Q: How does a nanobody hold on to a surface where hydrophobic side chains lie among charged ones, beside a strand whose backbone needs hydrogen-bond partners? That is the problem at this site on large ribosomal subunit protein eL30, from the TACK group of archaea.

The target is: MSSEVESELYLASKSGKVILGAKKVIRQLKSGNNPKLVVLASNIPEELRMELEYLSKLAGVPIYKYPGKSLDLGRAFKRPFFVSAAAIMEEGESRIIDVLRKLEESR

The starting nanobody is: EVQLVESGGGVVQPGRSLRLSCAASGFTISDHNMHWVRQAPGKGLEWIGNIDSGGSPSYNPSLKSLVTISRDDSTNTLYLQMNSLRAEDTAIYYCAREGYVILTPGYWGKGTLVTVSS

A model of the two together, with the target as the first chain:
Amino acid sequence: MSSEVESELYLASKSGKVILGAKKVIRQLKSGNNPKLVVLASNIPEELRMELEYLSKLAGVPIYKYPGKSLDLGRAFKRPFFVSAAAIMEEGESRIIDVLRKLEESR
Amino acid sequence: EVQLVESGGGVVQPGRSLRLSCAASGFTISDHNMHWVRQAPGKGLEWIGNIDSGGSPSYNPSLKSLVTISRDDSTNTLYLQMNSLRAEDTAIYYCAREGYVILTPGYWGKGTLVTVSS
């Protein structure tokens, strides 16, 4: 389950456009250049989580609550640092949106 | 077999009030964060607000004075009360259960159409 999501997140970063970092994603949302998806690590600091969820809700942007920690999300993107939040601006060849919809439907 | 069925939509005159209902089955509504969203013709989704599992509502600031979200646990039903309706409130209204992804279709109803027209 999480490995398929992680593969599709990485593919979005390779073939599309992804923003990494909670403060960077906040700036994107405030500028009105809305992502197609916001991803939050499970251990994101509460103040950042609340702001990202709030801004994303107001912008109509889906928010995926990634079950792994910021270390795991960094690894999923194959980056050598922690990632507390990410934004998929363009999914490219990734099917991340469809995979998450199916994941939600199977609950 | 999670289901959400919205009802109570229709044609209303500006200035009137309307209460929408969302009947839930297949799960206990009070165990989840529940949301109301709407989509006006040709527009993107607009988040109206939510009610958390503890019964505490939160609202989009632009709509806060006009809407109230409530829940009846005995009937497993979510409500949206809308007051002082305006033409710009014309939209399809959806209730949604929060899951792994907030604001992703999957556990949304078909919606109920509200048309505000004189």

A: It has to cover the greasy parts while compensating the polar groups that lose their water. All the structures here are modelled, and every verdict on binding is a prediction drawn from them, not a measurement. Numbering is sequential along each chain, with no antibody scheme.

Q: Which way does binding move with Y100L/V101L?

A: Downward, in the prediction. In the starting binder's CDR3 loop, Tyr100 rests against target Tyr64, Leu103 and Arg107, and Val101 against target Tyr64 and Leu100. The leucines keep the loop hydrophobic, so shape may be the trouble, but the variant has no reliable pose and neither mutation can be singled out.

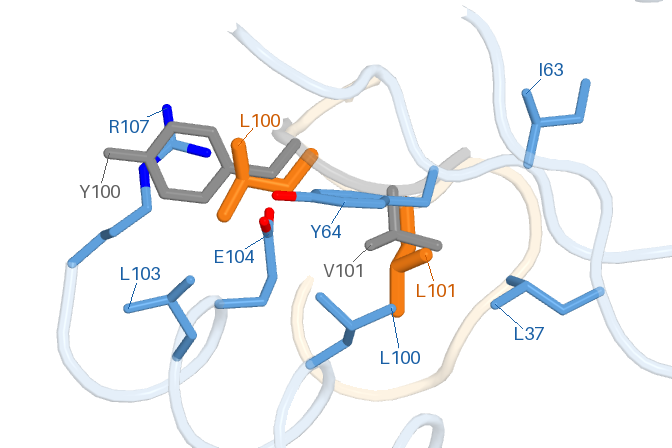
Y100L/V101L near target Tyr64, Leu100 and Leu103, with old side chains gray, new ones orange and target residues blue. The close-ups each come from a single predicted structure, whose polar contacts are dashed; the discussion ignores those that don't recur across predictions.

Q: Is V101D/T104D beneficial, detrimental or neutral?

A: Strongly detrimental to predicted binding. Binder Val101 occupies a hydrophobic spot, its backbone hydrogen-bonded to target Glu104, while binder Thr104 touches target Arg101. The new contacts are uncertain, but burying an aspartate close to a glutamate would plausibly be costly.

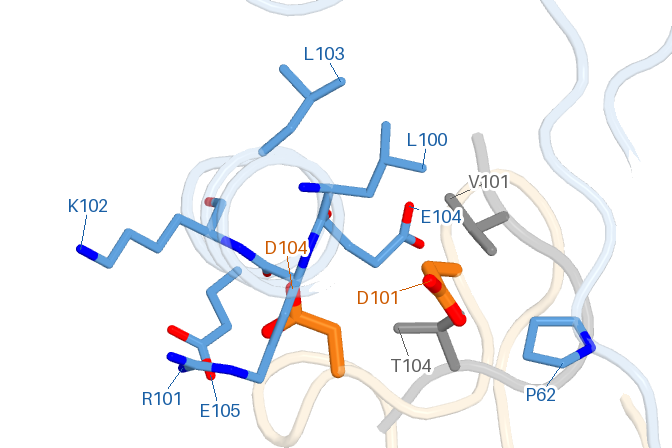
V101D/T104D laid onto the earlier pose, near target Leu100, Arg101 and Glu104.

Q: How is binding affected by L103Y/Y107F?

A: Very negatively, as modelled. Binder Leu103 lies against target Lys57 and Gly60, and binder Tyr107 against target Glu104 and Arg107. One mutation adds bulk and the other removes a hydroxyl, and with no dependable pose this trial alone cannot separate them.

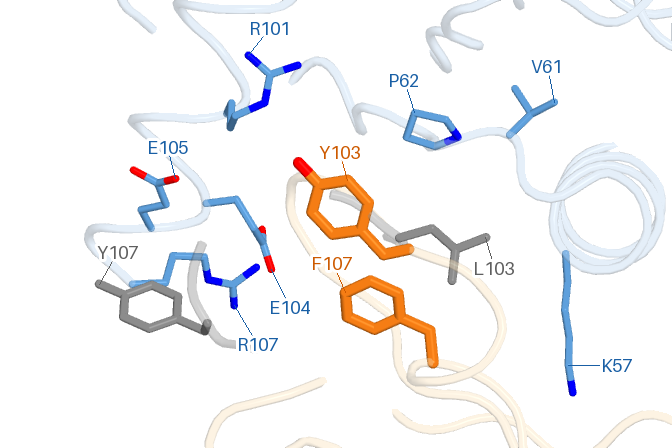
L103Y/Y107F with target Lys57, Glu104 and Arg107.

Q: Would G99K tighten or loosen the grip?

A: It is expected to loosen it greatly. The backbone of binder Gly99 hydrogen-bonds to target Lys65. The lysine variant cannot be placed with confidence; a long, positive side chain may crowd this close approach or be repelled by the target's basic residues.

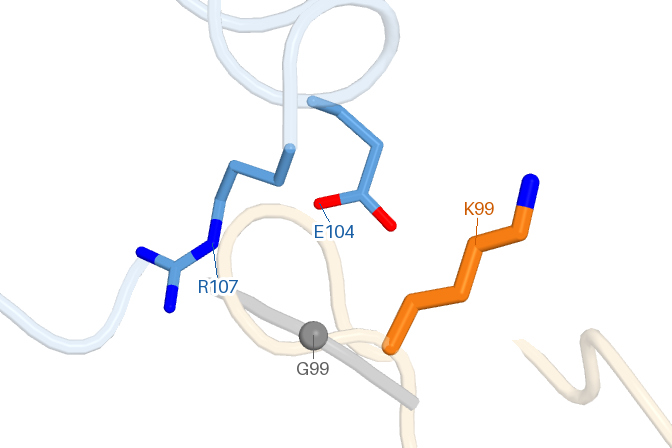
G99K with target Glu104 and Arg107.

Q: In which direction does I102W take binding?

A: Predicted binding deteriorates. Binder Ile102 meets the target strand at Ile63, through both packing and backbone-to-backbone hydrogen bonding. Tryptophan's position is unresolved, but its broad ring may be too large to preserve that pairing.

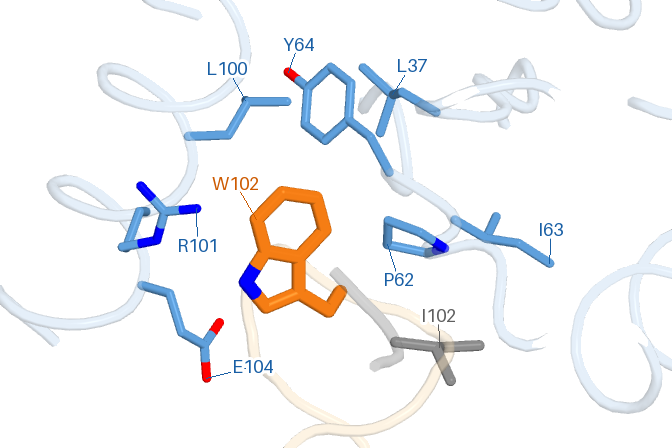
I102W with target Pro62, Ile63 and Tyr64.

Q: Which label suits R97H/Y100R?

A: Detrimental, by a wide computed margin. Binder Arg97 sits near the like charge of target Arg107. Histidine could ease that repulsion, but replacing binder Tyr100 with arginine puts a positive charge where a ring lay against the same target residue. That is an inference, since no clear pose emerges.

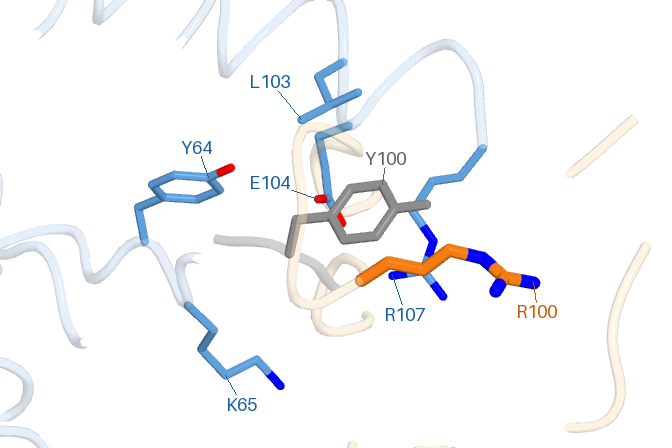
Y100R laid onto the earlier pose, near target Tyr64, Lys65 and Arg107.

Q: What does Y107F alone do to binding?

A: It improves predicted binding greatly, and this variant becomes the current lead. Binder Tyr107 touched target Glu104 and Arg107 and hydrogen-bonded to the latter's backbone; Phe107 instead lies along target Glu104 and Glu105. Binder Ile102 also gains target Glu53 and Lys57, and binder Thr104 gains target Glu104. Losing the hydroxyl may let the ring settle on the glutamates' nonpolar stems and the loop reseat. This also points to L103Y as the harmful half of the earlier pair.

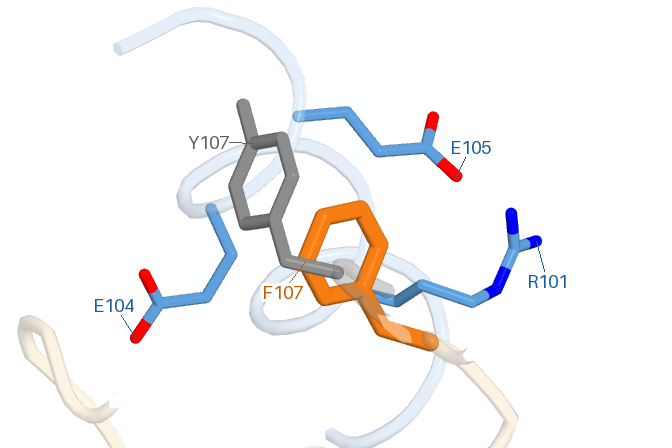
Y107F, with the old binder laid onto the new pose, near target Arg101, Glu104 and Glu105.

Q: Does I102L make the current lead's hold tighter or looser?

A: Much looser, by prediction. Binder Ile102 now bridges the target's helix, at Glu53 and Lys57, and its strand, at Ile63. Leucine is the same size yet yields no trustworthy pose, suggesting that where the side chain branches matters.

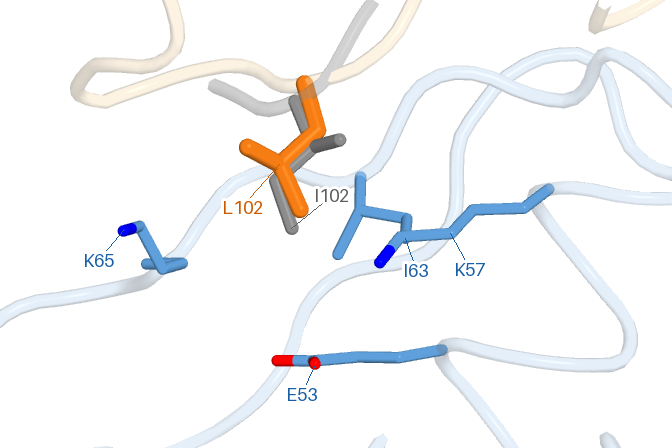
I102L with target Glu53, Lys57 and Ile63.

Q: Does binding go up or down with Y100S?

A: Sharply down, in the model. Serine's contacts are undetermined, but it is probably too short to replace binder Tyr100 against target Tyr64, Leu103 and Arg107, or to shelter the backbone pairing with target Lys65.

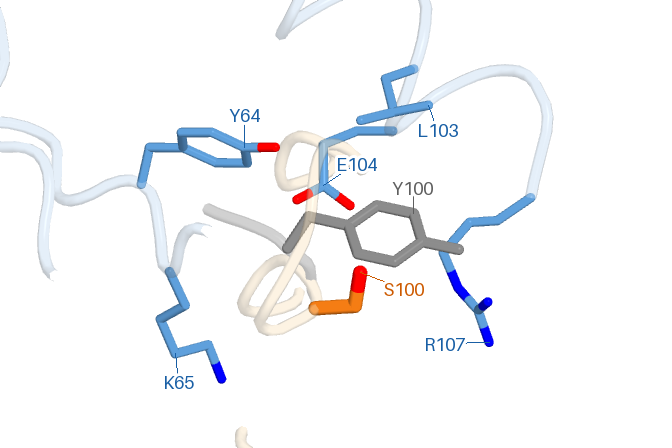
Y100S laid onto the earlier pose, near target Tyr64, Leu103 and Arg107.

Q: How would you classify H32Y/Y100Q?

A: As predicted to be beneficial, so both mutations join the current lead. Binder Gln100 gives up target Leu103 and Arg107 but keeps target Tyr64, and its backbone still bonds to target Lys65 and Glu104. In CDR1, binder His32 only grazed target Arg107, and Tyr32 has no steady partner. Binder Arg97 trades its repulsion with target Arg107 for hydrogen bonding to that residue's backbone. That may explain the gain, though neither mutation can claim it alone.

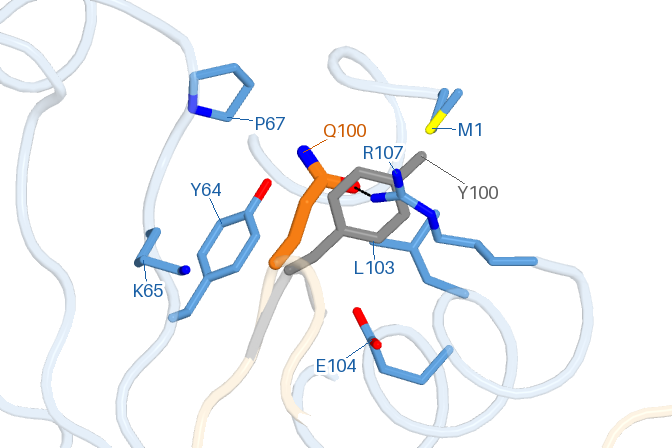
Y100Q with target Tyr64, Lys65, Glu104 and Arg107.

Q: How does binding respond to N33D/Q100K?

A: Very negatively, the prediction says. Binder Asn33 has no lasting target contact, whereas binder Gln100 pairs with the backbone of target Lys65. A lysine there might meet charge repulsion, but the pose is uncertain and the CDR1 aspartate could contribute.

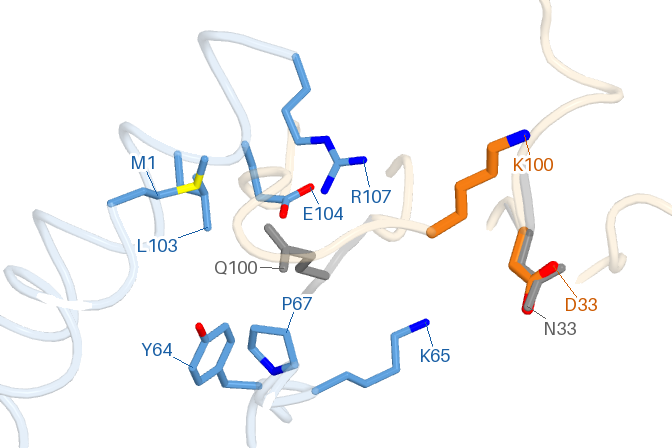
N33D/Q100K laid onto the earlier pose, near target Tyr64, Lys65 and Arg107.

Q: Would V101M/P105F strengthen or weaken the grip?

A: Weaken it considerably, as computed. Binder Val101 fits against target Tyr64, Leu100 and Glu104, and binder Pro105 against target Pro62 and Ile97. Both replacements are larger and may overfill these spots, though there is no convincing pose to confirm it.

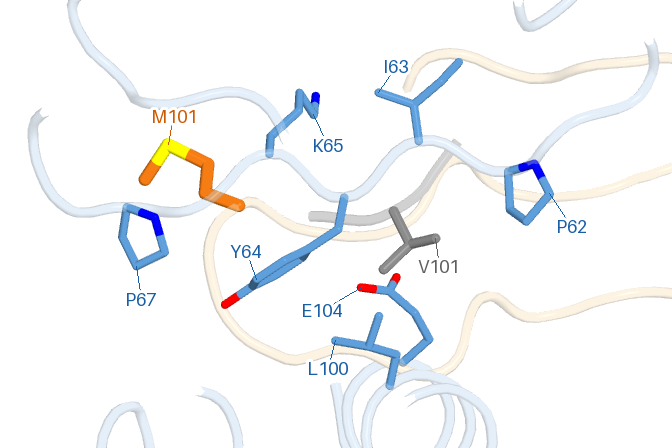
V101M laid onto the earlier pose, near target Tyr64, Leu100 and Glu104.

Q: For V101L alone, what is the direction of any change?

A: Steeply downward for predicted binding. Binder Leu101 still touches target Tyr64, Leu100 and Glu104, but its backbone no longer bonds to that glutamate. Binder Arg97, Thr104 and Pro105 lose their contacts with target Arg107, Glu104 and Pro62, respectively. The longer side chain seems to displace the loop, and new packing elsewhere against target Lys65 and Val61 does not compensate.

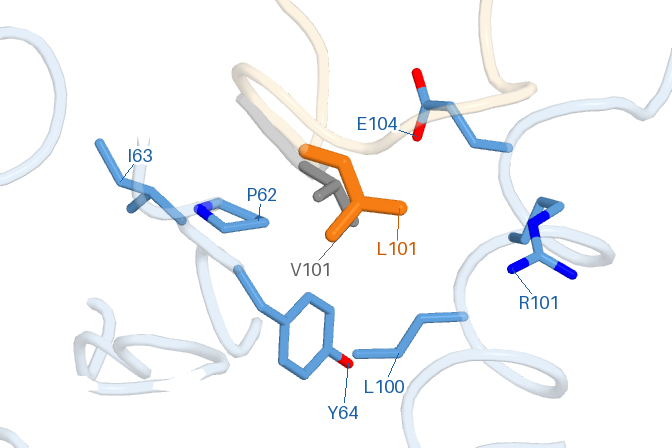
V101L with target Tyr64, Leu100 and Glu104.

Q: Is G99S/I102L helpful, harmful or neutral?

A: Very harmful to modelled binding. The nanobody adopts a different pose: its Ser99 keeps the backbone hydrogen bond to target Lys65, but its Leu102 leaves target Glu53, Lys57 and Ile63 for target Tyr64, Leu103, Glu104 and Arg107. Losing the strand pairing at that position is a likely cost. I102L already fares badly alone, so serine's share is unclear.

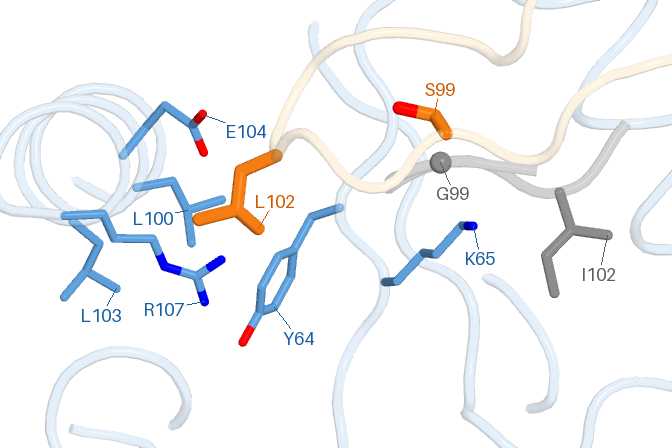
G99S/I102L, with the old binder laid onto the new pose, near target Tyr64, Lys65 and Leu103.

Q: What is the effect of G99I/I102R?

A: A strongly negative one on predicted binding, with no settled pose. Isoleucine adds bulk where binder Gly99 approaches target Lys65, and arginine puts a charge where binder Ile102 covers target Ile63. Either could disturb the fit along the strand.

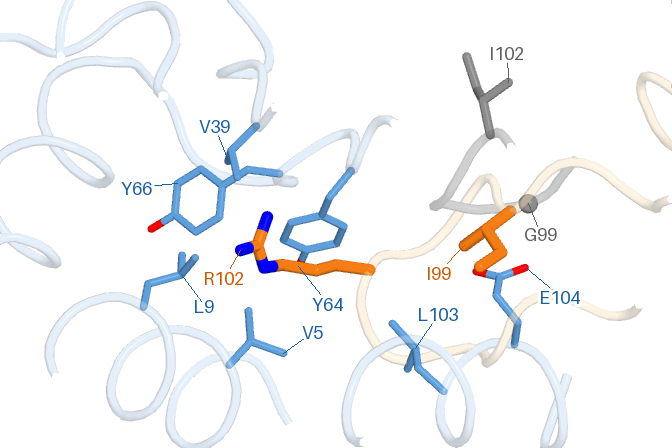
G99I/I102R laid onto the earlier pose, near target Tyr64, Tyr66 and Leu103.

Q: Does P105I tighten the hold or loosen it?

A: It is predicted to loosen it markedly. Binder Pro105 nestles against target Pro62 and Ile97. Isoleucine's placement is in doubt, but it is also hydrophobic, so proline's compact ring or its restraint on the backbone is probably what counts.

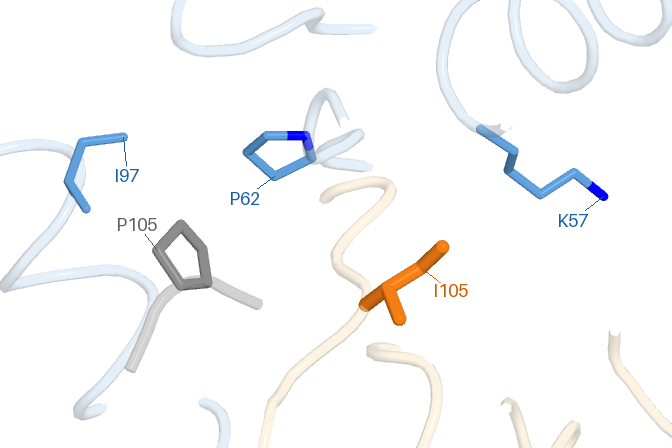
P105I laid onto the earlier pose, near target Lys57, Pro62 and Ile97.

Q: Which way does I29F/Q100Y shift binding?

A: Upward: predicted binding improves, making this the current lead. Binder position 29, in CDR1, has no steady target contact before or after. Binder Tyr100 keeps the backbone bonds and lies against target Leu103 and Arg107, where glutamine touched target Tyr64. Binder Tyr32 now reaches target Arg107, and binder Arg97 swaps its bond to that residue for a salt bridge with target Glu104, although binder Val101 and Thr104 stop packing against that glutamate. Phe29 might help by reshaping CDR1, but its effect is not isolated.

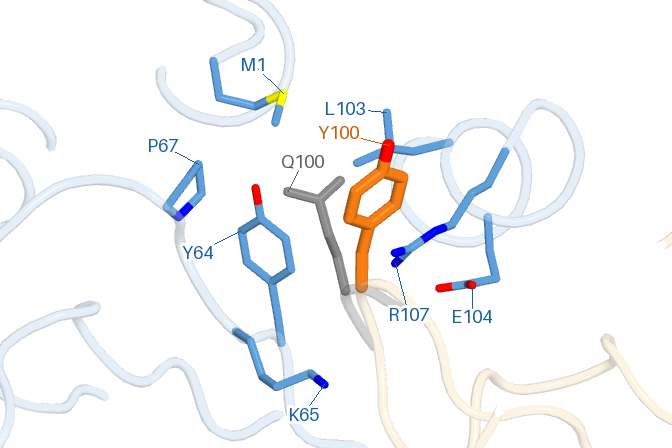
Q100Y with target Tyr64, Lys65, Leu103 and Arg107.

Q: Which design ranks highest overall?

A: The one that differs from the start by I29F/H32Y/Y107F. It is predicted to bind far better than the start, and its interface is modelled with confidence.

Its sequence is: EVQLVESGGGVVQPGRSLRLSCAASGFTFSDYNMHWVRQAPGKGLEWIGNIDSGGSPSYNPSLKSLVTISRDDSTNTLYLQMNSLRAEDTAIYYCAREGYVILTPGFWGKGTLVTVSS

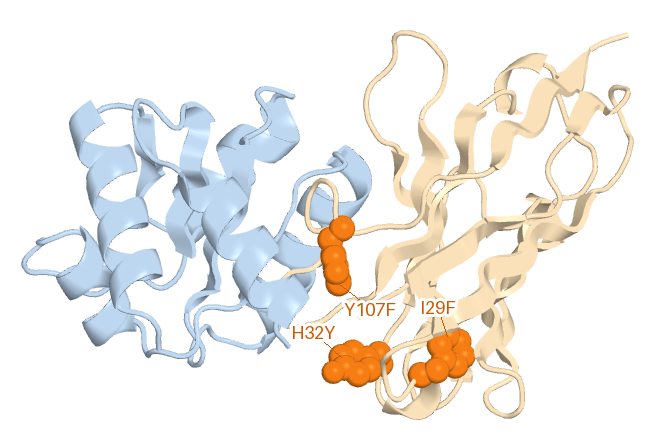
The whole final complex, with the target pale blue, the binder pale orange and the I29F/H32Y/Y107F side chains as orange spheres.

Q: So what does this target want from a binder?

A: The predictions favor a CDR3 that pairs with the target strand, joining the backbones of binder positions 100 and 102 to target Lys65 and Ile63. Binder Glu98 and Arg97 add salt bridges to target Lys65 and Glu104, while framework Trp47, Asn60 and Pro61, never varied here, cover the target helix bearing Tyr54, Lys57 and Leu58.

Within the loop, they favor exact shapes: glycine at 99, beta-branched valine at 101 and isoleucine at 102, leucine at 103 and proline at 105. Phenylalanine over tyrosine at binder position 107 gives the clearest predicted gain. Binder position 100 accommodates tyrosine or, alongside Tyr32, glutamine. Aromatic residues at 29 and 32 appear in improved designs, though only as parts of paired mutations.

They disfavor serine at binder position 100, and every variant that puts a charge at 99 through 102 ranks far lower. Hydrophobicity alone is not enough either, since even leucine in place of binder Val101 or Ile102 sharply weakens predicted binding.